# Substitutions in a minibinder against a Nitrosopumilus PRC-barrel protein

The target is a PRC-barrel domain-containing protein from Nitrosopumilus.

Target sequence: MKNQNKFLGKYWFGQHLIGLNVFDSKGNDCGKIQSLCIDPQIFSISGVMVKQRLSSEYFISASYFEILTDDSLRLNSIPIKPHDKIVDVDGKSVGKVIKINLNSETNKIQSLEIKSRFKSKIIPSDRIVGVGDKITIKD

Starting binder sequence: GAKVKVELDPNSDPDNPRVRIRIEFPDGSAVTFFIPLERIKRASRAELEELEDRIIELAREGGDVDVEEEIREYVEFLRRQ

This is the structural model for those sequences.
Amino acid sequence: MKNQNKFLGKYWFGQHLIGLNVFDSKGNDCGKIQSLCIDPQIFSISGVMVKQRLSSEYFISASYFEILTDDSLRLNSIPIKPHDKIVDVDGKSVGKVIKINLNSETNKIQSLEIKSRFKSKIIPSDRIVGVGDKITIKD
Amino acid sequence: GAKVKVELDPNSDPDNPRVRIRIEFPDGSAVTFFIPLERIKRASRAELEELEDRIIELAREGGDVDVEEEIREYVEFLRRQ
């Protein structure tokens, strides 16, 4: 992982990161950068806020960053995104992500709010067992 | 000048809410800070001033921005919540 602390300041702002496309490790479109997230205690980059069309803004941790080019940011893994499909361990559809709740101190995913047929429900992060084309949860 | 937006982060843990501060610079760049609300409320005056100063310093490095008073006012408002 590249050390985030070295790239704070005017140089990052001069790259005009807003609007760059983000692609996951499989090359899928994750959306466009809306802002650079900074930890105010140590002044290091914690991540970026990203938005897909017709979706809510969501956070991608700097621990996912792999390659930054002039026109894109490439990730080393697949992030959980709004509207991602949720399945159980048998592959049966459970719902779709509508909100990603983050731990306020660590920015790690604490829970997912998902929409199922008639209602929403909260899935704690420890039920998440796989992230790929679909998010797999256990009981 | 710069534009500053302060709100409760809709993506944070509702049992431990945090503040989202977005600063948008004239050149189109933008930064976001996340600060747990409890940290603001429990900070000493000196700690709060240091936090404010660090955020203002970063805002100035990101562009020619004069947002010092707005940031200090927002942080003080959040402390009263």
């Amino acid at each position: 992982m590249k050390n985030q602390n070295k790239f704070l300041g005017k140089y990052w702002f001069g790259q005009h990161l807003i609007g760059l496309n983000v692609f996951d490790s499989k090359g899928n479109d994750c959306g466009k950068i809306q802002s650079l997230c900074i930890d105010p205690q140590i002044f290091s980059i914690s991540g970026v806020m990203v938005k897909q069309r017709l979706s809510s803004e969501y956070f991608i941790s700097a621990s996912y960053f792999e390659i930054l080019t002039d026109d894109s940011l490439r990730l080393n893994s697949i992030p959980i995104k709004p509207h991602d499909k949720i399945v159980d361990v048998d592959g049966k559809s459970v719902g779709k992500v509508i909100k990603i709740n983050l731990n306020s101190e660590t920015n790690k995913i604490q829970s997912l709010e998902i929409k199922s047929r008639f209602k929403s429900k909260i899935i704690p992060s420890d039920r998440i067992v796989g992230v790929g084309d679909k998010i797999t949860i256990k009981d | 000048g710069a534009k500053v937006k302060v709100e409760l982060d809709p993506n944070s843990d509702p049992d431990n809410p945090r503040v989202r501060i977005r600063i948008e610079f004239p050149d189109g760049s933008a930064v976001t800070f996340f600060i747990p609300l409890e940290r603001i409320k429990r900070a000493s005056r000196a700690e709060l001033e240091e936090l404010e100063d660090r955020i203002i310093e970063l805002a100035r490095e990101g562009g020619d921005v004069d947002v010092e008073e707005e940031i200090r006012e927002y942080v003080e408002f959040l402390r009263r919540q």

All structures and binding outcomes described here are computed predictions, not experimental measurements.

## Trial 1: F33Y

F33Y is predicted to impair binding relative to the starting design, which remains the running best. In the binder's third strand, F33 rests against target I38 and P40. The tyrosine variant cannot be placed reliably, but its added hydroxyl may suit this nonpolar surface poorly.

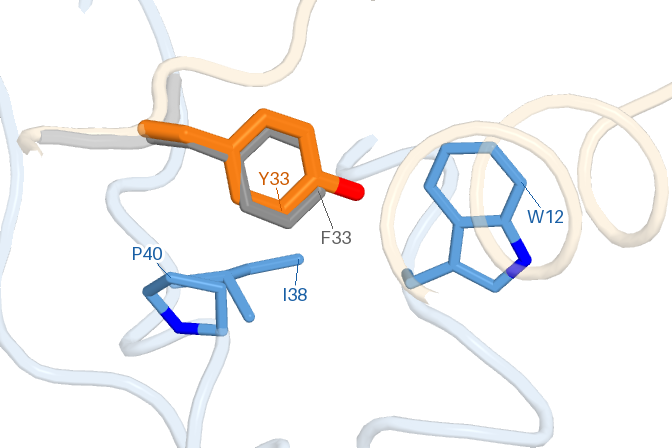
F33Y near target W12, I38 and P40, with the old side chain gray, the new one orange and target residues blue. Throughout, dashed lines are the polar contacts of just the one model drawn; the text counts only contacts that most of the models share.

## Trial 2: N16K

With N16K, predicted binding is essentially unchanged, and the substitution is not kept. This loop position hydrogen-bonds to target S104 through its backbone, which may explain why either side chain serves. The loss of binder N11's bond to target I100 and binder R39's salt bridge to target E105 has little net effect.

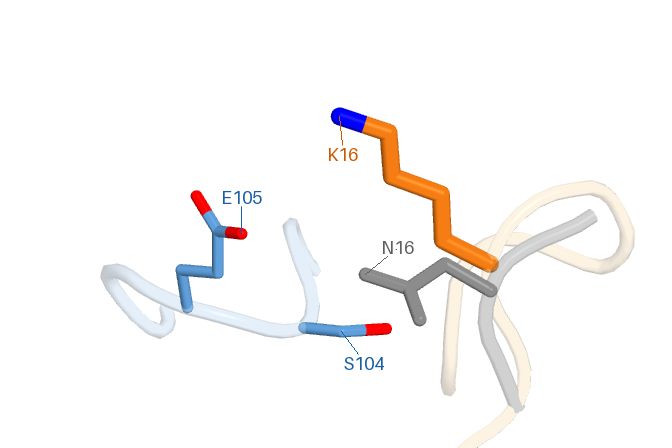
N16K beside target S104 and E105.

## Trial 3: N11V+T32N

N11V+T32N is computed to be unfavorable and is discarded. In the binder loop, valine gives up N11's hydrogen bonds to the backbone of target I100 and L102. In the third strand, N32 keeps threonine's contacts and adds a bond to target L36, although binder contacts with target Q34 and S35 disappear elsewhere. Either substitution could be responsible.

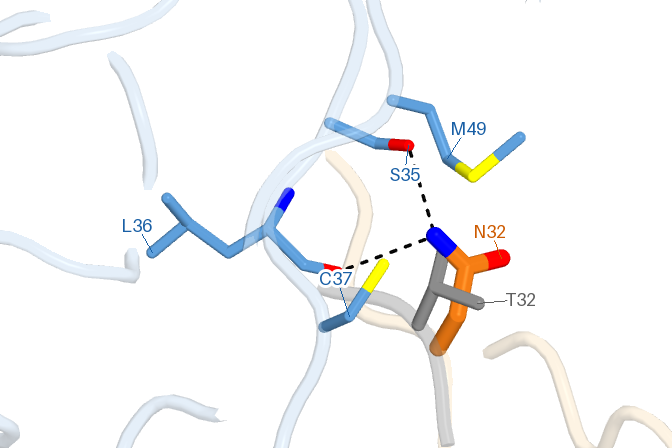
T32N with target S35, L36, C37 and M49.

## Trial 4: S12Y+R22V+S29W+E61F

Predicted binding is reduced by S12Y+R22V+S29W+E61F, so the starting design stands. Binder W29 lies against target L17, I18 and L36, where serine met F13. In the second strand, V22 loses arginine's hydrogen bond to the target Q34 backbone, while binder Y12 and F61 find little or nothing to engage. The added hydrophobic bulk apparently fails to repay what is lost.

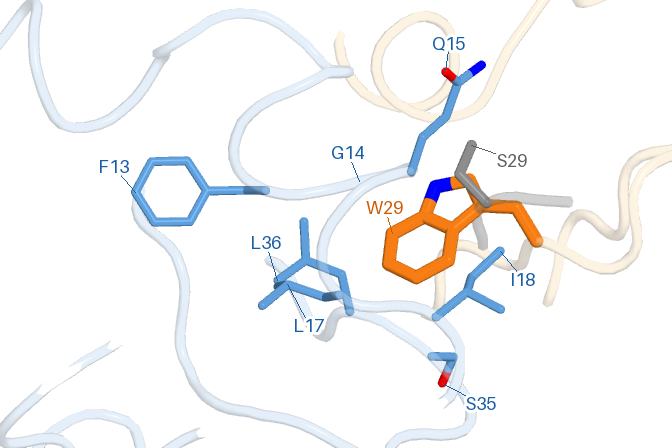
S29W among target F13, L17, I18 and L36.

## Trial 5: S29Q+L51Y+L58S+G62V

S29Q+L51Y+L58S+G62V is predicted to improve binding and becomes the running best. On the binder's second helix, Y51 reaches target Q41 as well as P40, and position 58 exchanges target F43 for I38. Binder Q29 and V62 only graze the surface. Binder R54 and I55 now also meet target P40, suggesting that the helix seats more closely, though no single substitution can be credited.

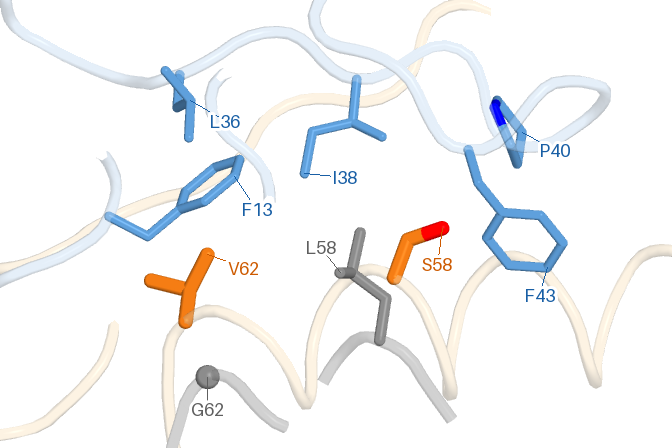
L58S and G62V facing target F13, L36, I38, P40 and F43.

## Trial 6: D13F+R18L+Q29N+F33Y

D13F+R18L+Q29N+F33Y is computed to be strongly unfavorable and is dropped. It removes the side chains through which binder D13 and R18 hydrogen-bond to target Q110, S104 and N107, and it repeats the tyrosine that was unfavorable alone. No dependable model of the complex emerges, so the new contacts are unknown.

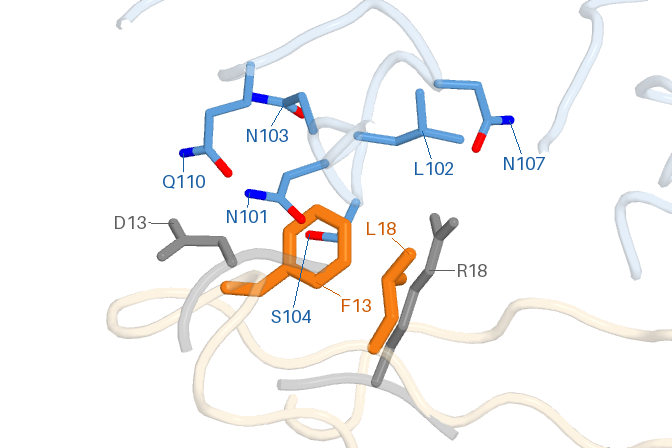
D13F and R18L near target L102, S104, N107 and Q110.

## Trial 7: V31I+R39D+E61D+V62R

Predicted binding is greatly reduced with V31I+R39D+E61D+V62R, and the running best stays. Binder I31 preserves the contact with target I38, and positions 61 and 62 remain peripheral. In the first helix, R39 had bonded to target Q41 and paired with E105, whereas aspartate sets a negative charge beside that glutamate. Repulsion is a plausible contributor.

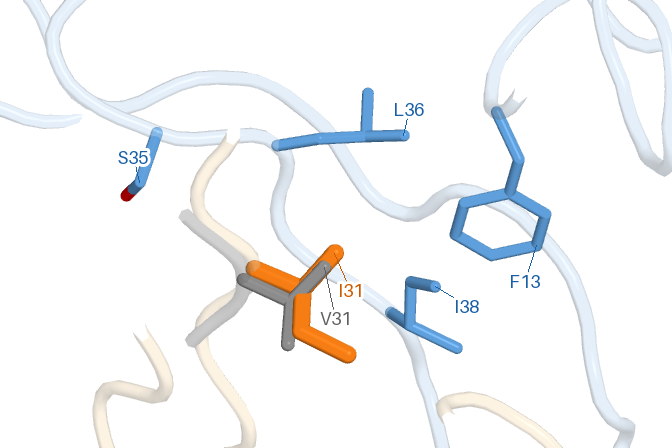
V31I with target F13, S35, L36 and I38.

## Trial 8: R60K+E61R

R60K+E61R is computed to be favorable, and both substitutions are carried forward. In the second helix, E61 only brushed target F13, but R61 lies against both F13 and F43. Arginine's long chain and flat cationic tip suit aromatic rings. Binder position 60 makes no lasting contact before or after, so E61R is the likelier cause, though it is not tested alone.

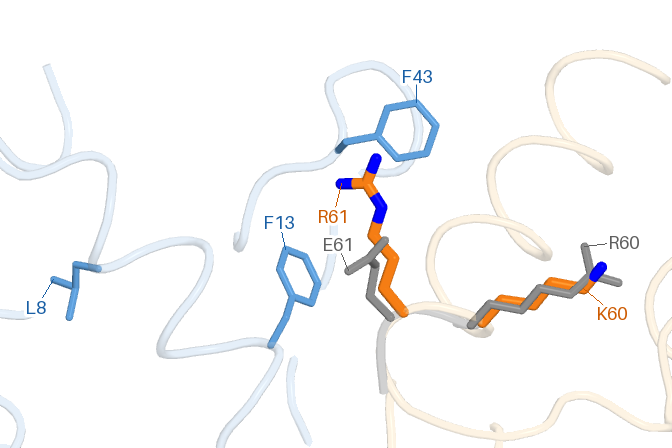
E61R and R60K with target L8, F13 and F43.

## Trial 9: Q29S+F33L+R54H+V62S

Q29S+F33L+R54H+V62S is predicted to impair binding severely and is not retained. Binder L33 reaches target I38 but no longer P40. Binder H54 keeps target F43 while losing arginine's contact with P40 and its hydrogen bond to the Q41 backbone. Binder S29 meets target Q15, and S62 has no stable partner. The thinner cover over target P40, which binder I55 also leaves, may explain the decline.

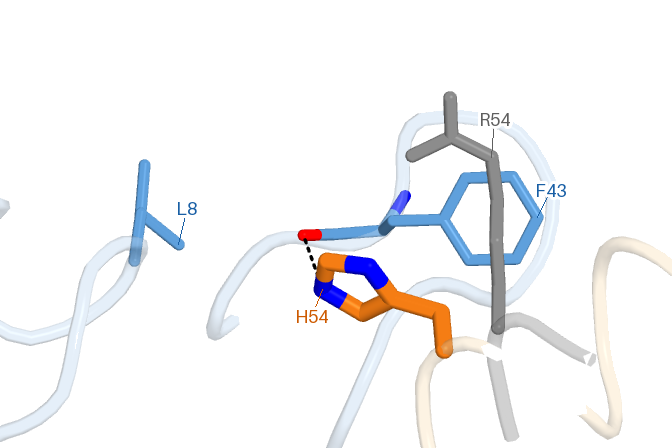
R54H near target L8 and F43, with the old binder superimposed on the new pose.

## Trial 10: R18N+D27N

With R18N+D27N, predicted binding is sharply reduced, and the pair is set aside. From the second strand, R18 had hydrogen-bonded to target S104 and N107, while binder loop residue D27 had no persistent contact. The variant's position on the target is uncertain, so contacts cannot show which change matters.

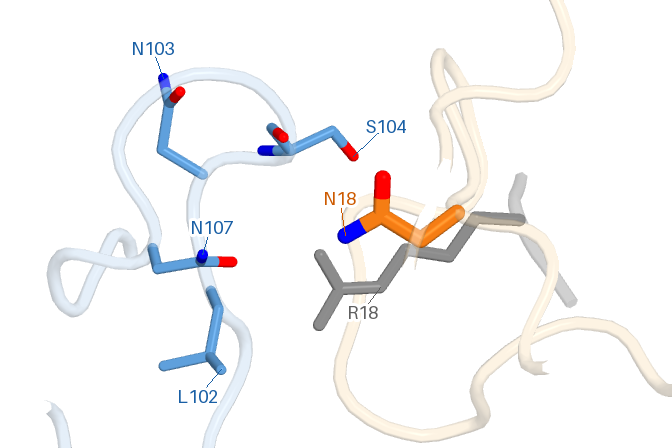
R18N beside target L102, N103, S104 and N107.

## Trial 11: D13L+R22E+D27S+S58Q

D13L+R22E+D27S+S58Q is computed to be highly unfavorable, leaving the running best in place. Binder L13 still touches target Q110 but lacks aspartate's hydrogen bonds to Q110 and L102. The charge reversal at binder position 22 removes a salt bridge that the running best makes with target E57. New contacts, including binder Q58 against target W12, seem insufficient to offset these polar losses.

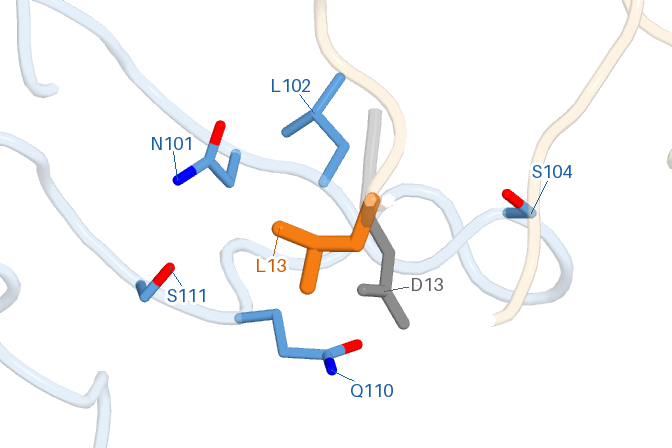
D13L with target N101, L102 and Q110.

## Trial 12: R18S+E57L

R18S+E57L leaves predicted binding about the same and is not adopted. Binder S18 hydrogen-bonds to target S104 but loses N107, and binder L57 touches target F43 as glutamate did. Arginine therefore seems dispensable at position 18, unless a gain from the leucine masks its loss.

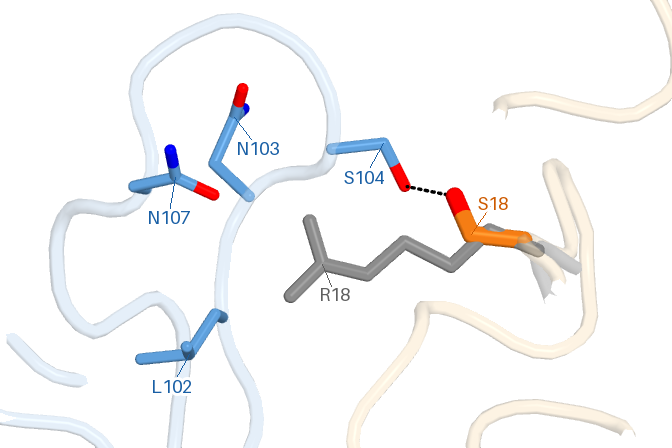
R18S near target S104 and N107.

## Trial 13: E57F

Predicted binding is improved by E57F, which joins the running best. This second-helix position contacts target F43 before and after, but a phenyl ring probably makes a better partner for that aromatic side chain than a charged glutamate does. Binder R54 also gains a hydrogen bond to the target P40 backbone.

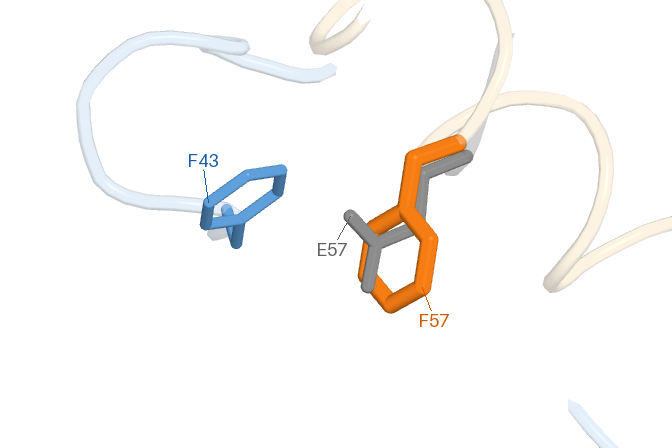
Binder substitution E57F beside target F43.

## Trial 14: F33V+R39N

F33V+R39N is predicted to impair binding greatly and is discarded. The smaller binder V33 retains target P40 but loses I38. Binder N39, short and neutral, forfeits both the salt bridge to target E105 and the hydrogen bond to Q41. Both losses may contribute.

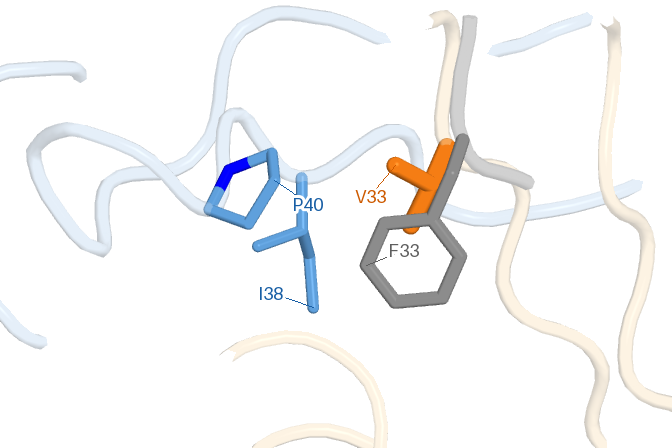
F33V against target I38 and P40.

## Trial 15: N16H+R20I+Q29N+R54Y

Predicted binding falls steeply with N16H+R20I+Q29N+R54Y, and none of these is kept. In the second strand, I20 cannot replace arginine's salt bridge to target E57. Binder Y54 still covers target P40 and F43 but loses the hydrogen bonds to the P40 and Q41 backbone. Binder H16 keeps its bond to target S104, and binder N29 gains one to target H16, so the two lost arginines are the likelier explanation.

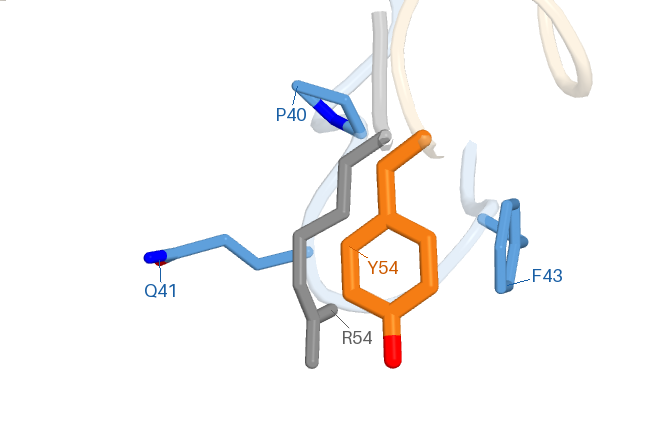
R54Y with target P40, Q41 and F43.

## Trial 16: Q29S

Q29S, a return to the starting residue, is computed to be unfavorable, so glutamine stays. From the third strand, Q29 lightly contacts target W12, Q15, H16 and I18, whereas serine settles against I18 alone. Binder I55 leaves target P40 as binder I35 meets it. These shifts do not clearly explain the result.

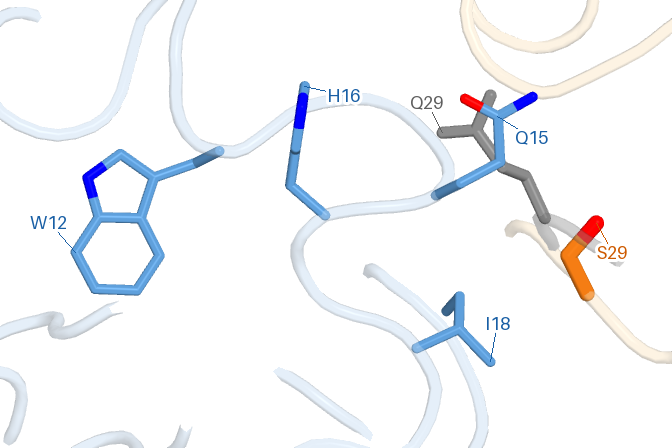
Q29S among target W12, Q15, H16 and I18.

## Trial 17: F33N

With F33N, predicted binding is strongly reduced, and the running best holds. Asparagine only skims target I38 and P40, which phenylalanine covered, and binder R54 loses its bond to the P40 backbone. A short polar amide appears to be a poor match for this hydrophobic patch.

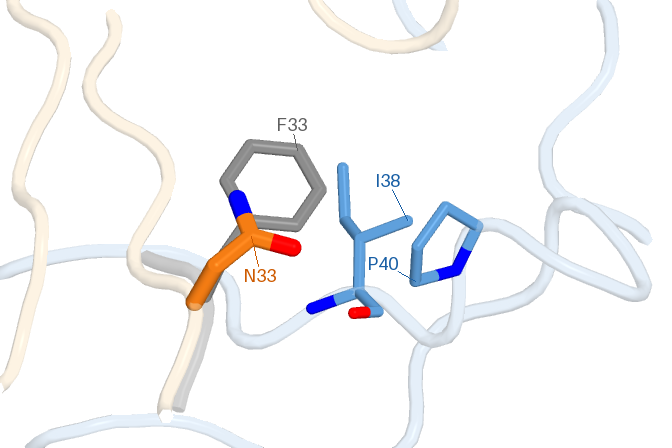
F33N near target I38 and P40.

## Trial 18: F33T

F33T is computed to be very unfavorable and is not kept. Threonine hydrogen-bonds to the target I38 backbone but gives up the ring's packing against I38 and P40. Binder R22 and R54 also lose polar links to target E57 and P40, respectively. The new bond seemingly cannot replace the buried nonpolar surface.

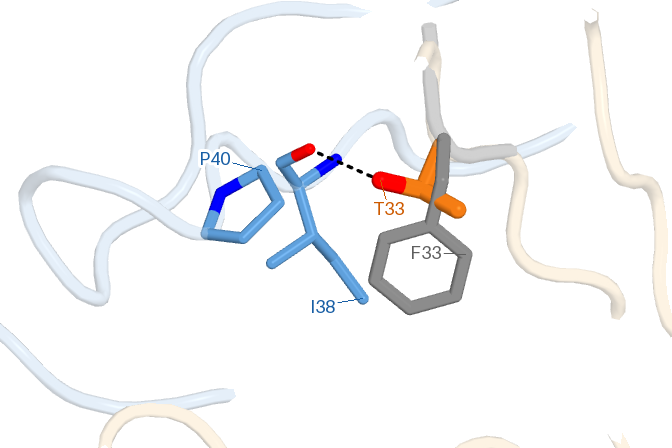
F33T beside target I38 and P40.

## The final design: S29Q+L51Y+E57F+L58S+R60K+E61R+G62V

The overall best design combines trials 5, 8 and 13. Its predicted binding is greatly improved over the start, and its interface is modelled with confidence.

Final binder sequence: GAKVKVELDPNSDPDNPRVRIRIEFPDGQAVTFFIPLERIKRASRAELEEYEDRIIFSAKRVGDVDVEEEIREYVEFLRRQ

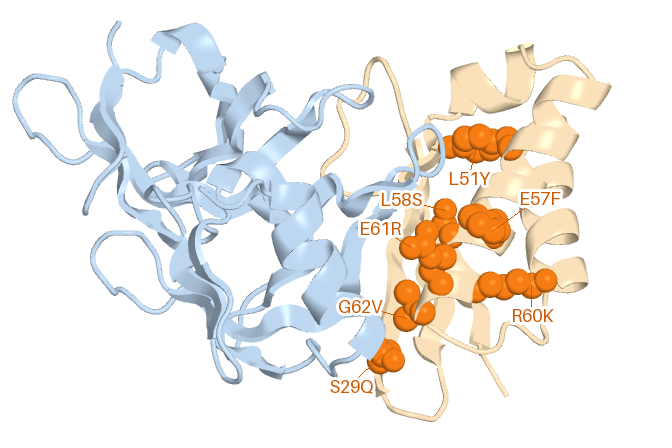
The final complex, with the target pale blue, the binder pale orange and side chains that differ from the start as orange spheres.

The predictions favor a binder whose third strand pairs, through the backbone of A30 and T32, with target L36 and I38. Hydrophobic side chains accompany this pairing: binder V31 meets target I38, and binder F34 meets target C37, M49 and F59. Binder position 33 favors phenylalanine, which spans target I38 and P40. Tyrosine, asparagine and threonine are each unfavorable there, and leucine and valine appear only in unfavorable combinations.

The retained substitutions lie mostly in the second helix. There the models favor large side chains against the target's rings: binder Y51 on target P40, binder F57 on target F43, and binder R61 on target W12 and F13. Only F57 and, in the third strand, Q29 are supported by single substitutions.

Polar contacts surround this core. Binder N11 and D13 bond to the backbone of target L102, binder R20, R22 and R39 pair with target E57 or E105, and binder R54 bonds to the backbone of target P40 and Q41. Although the evidence comes from combined substitutions, the predictions favor keeping these side chains and avoiding negative charge beside the two target glutamates.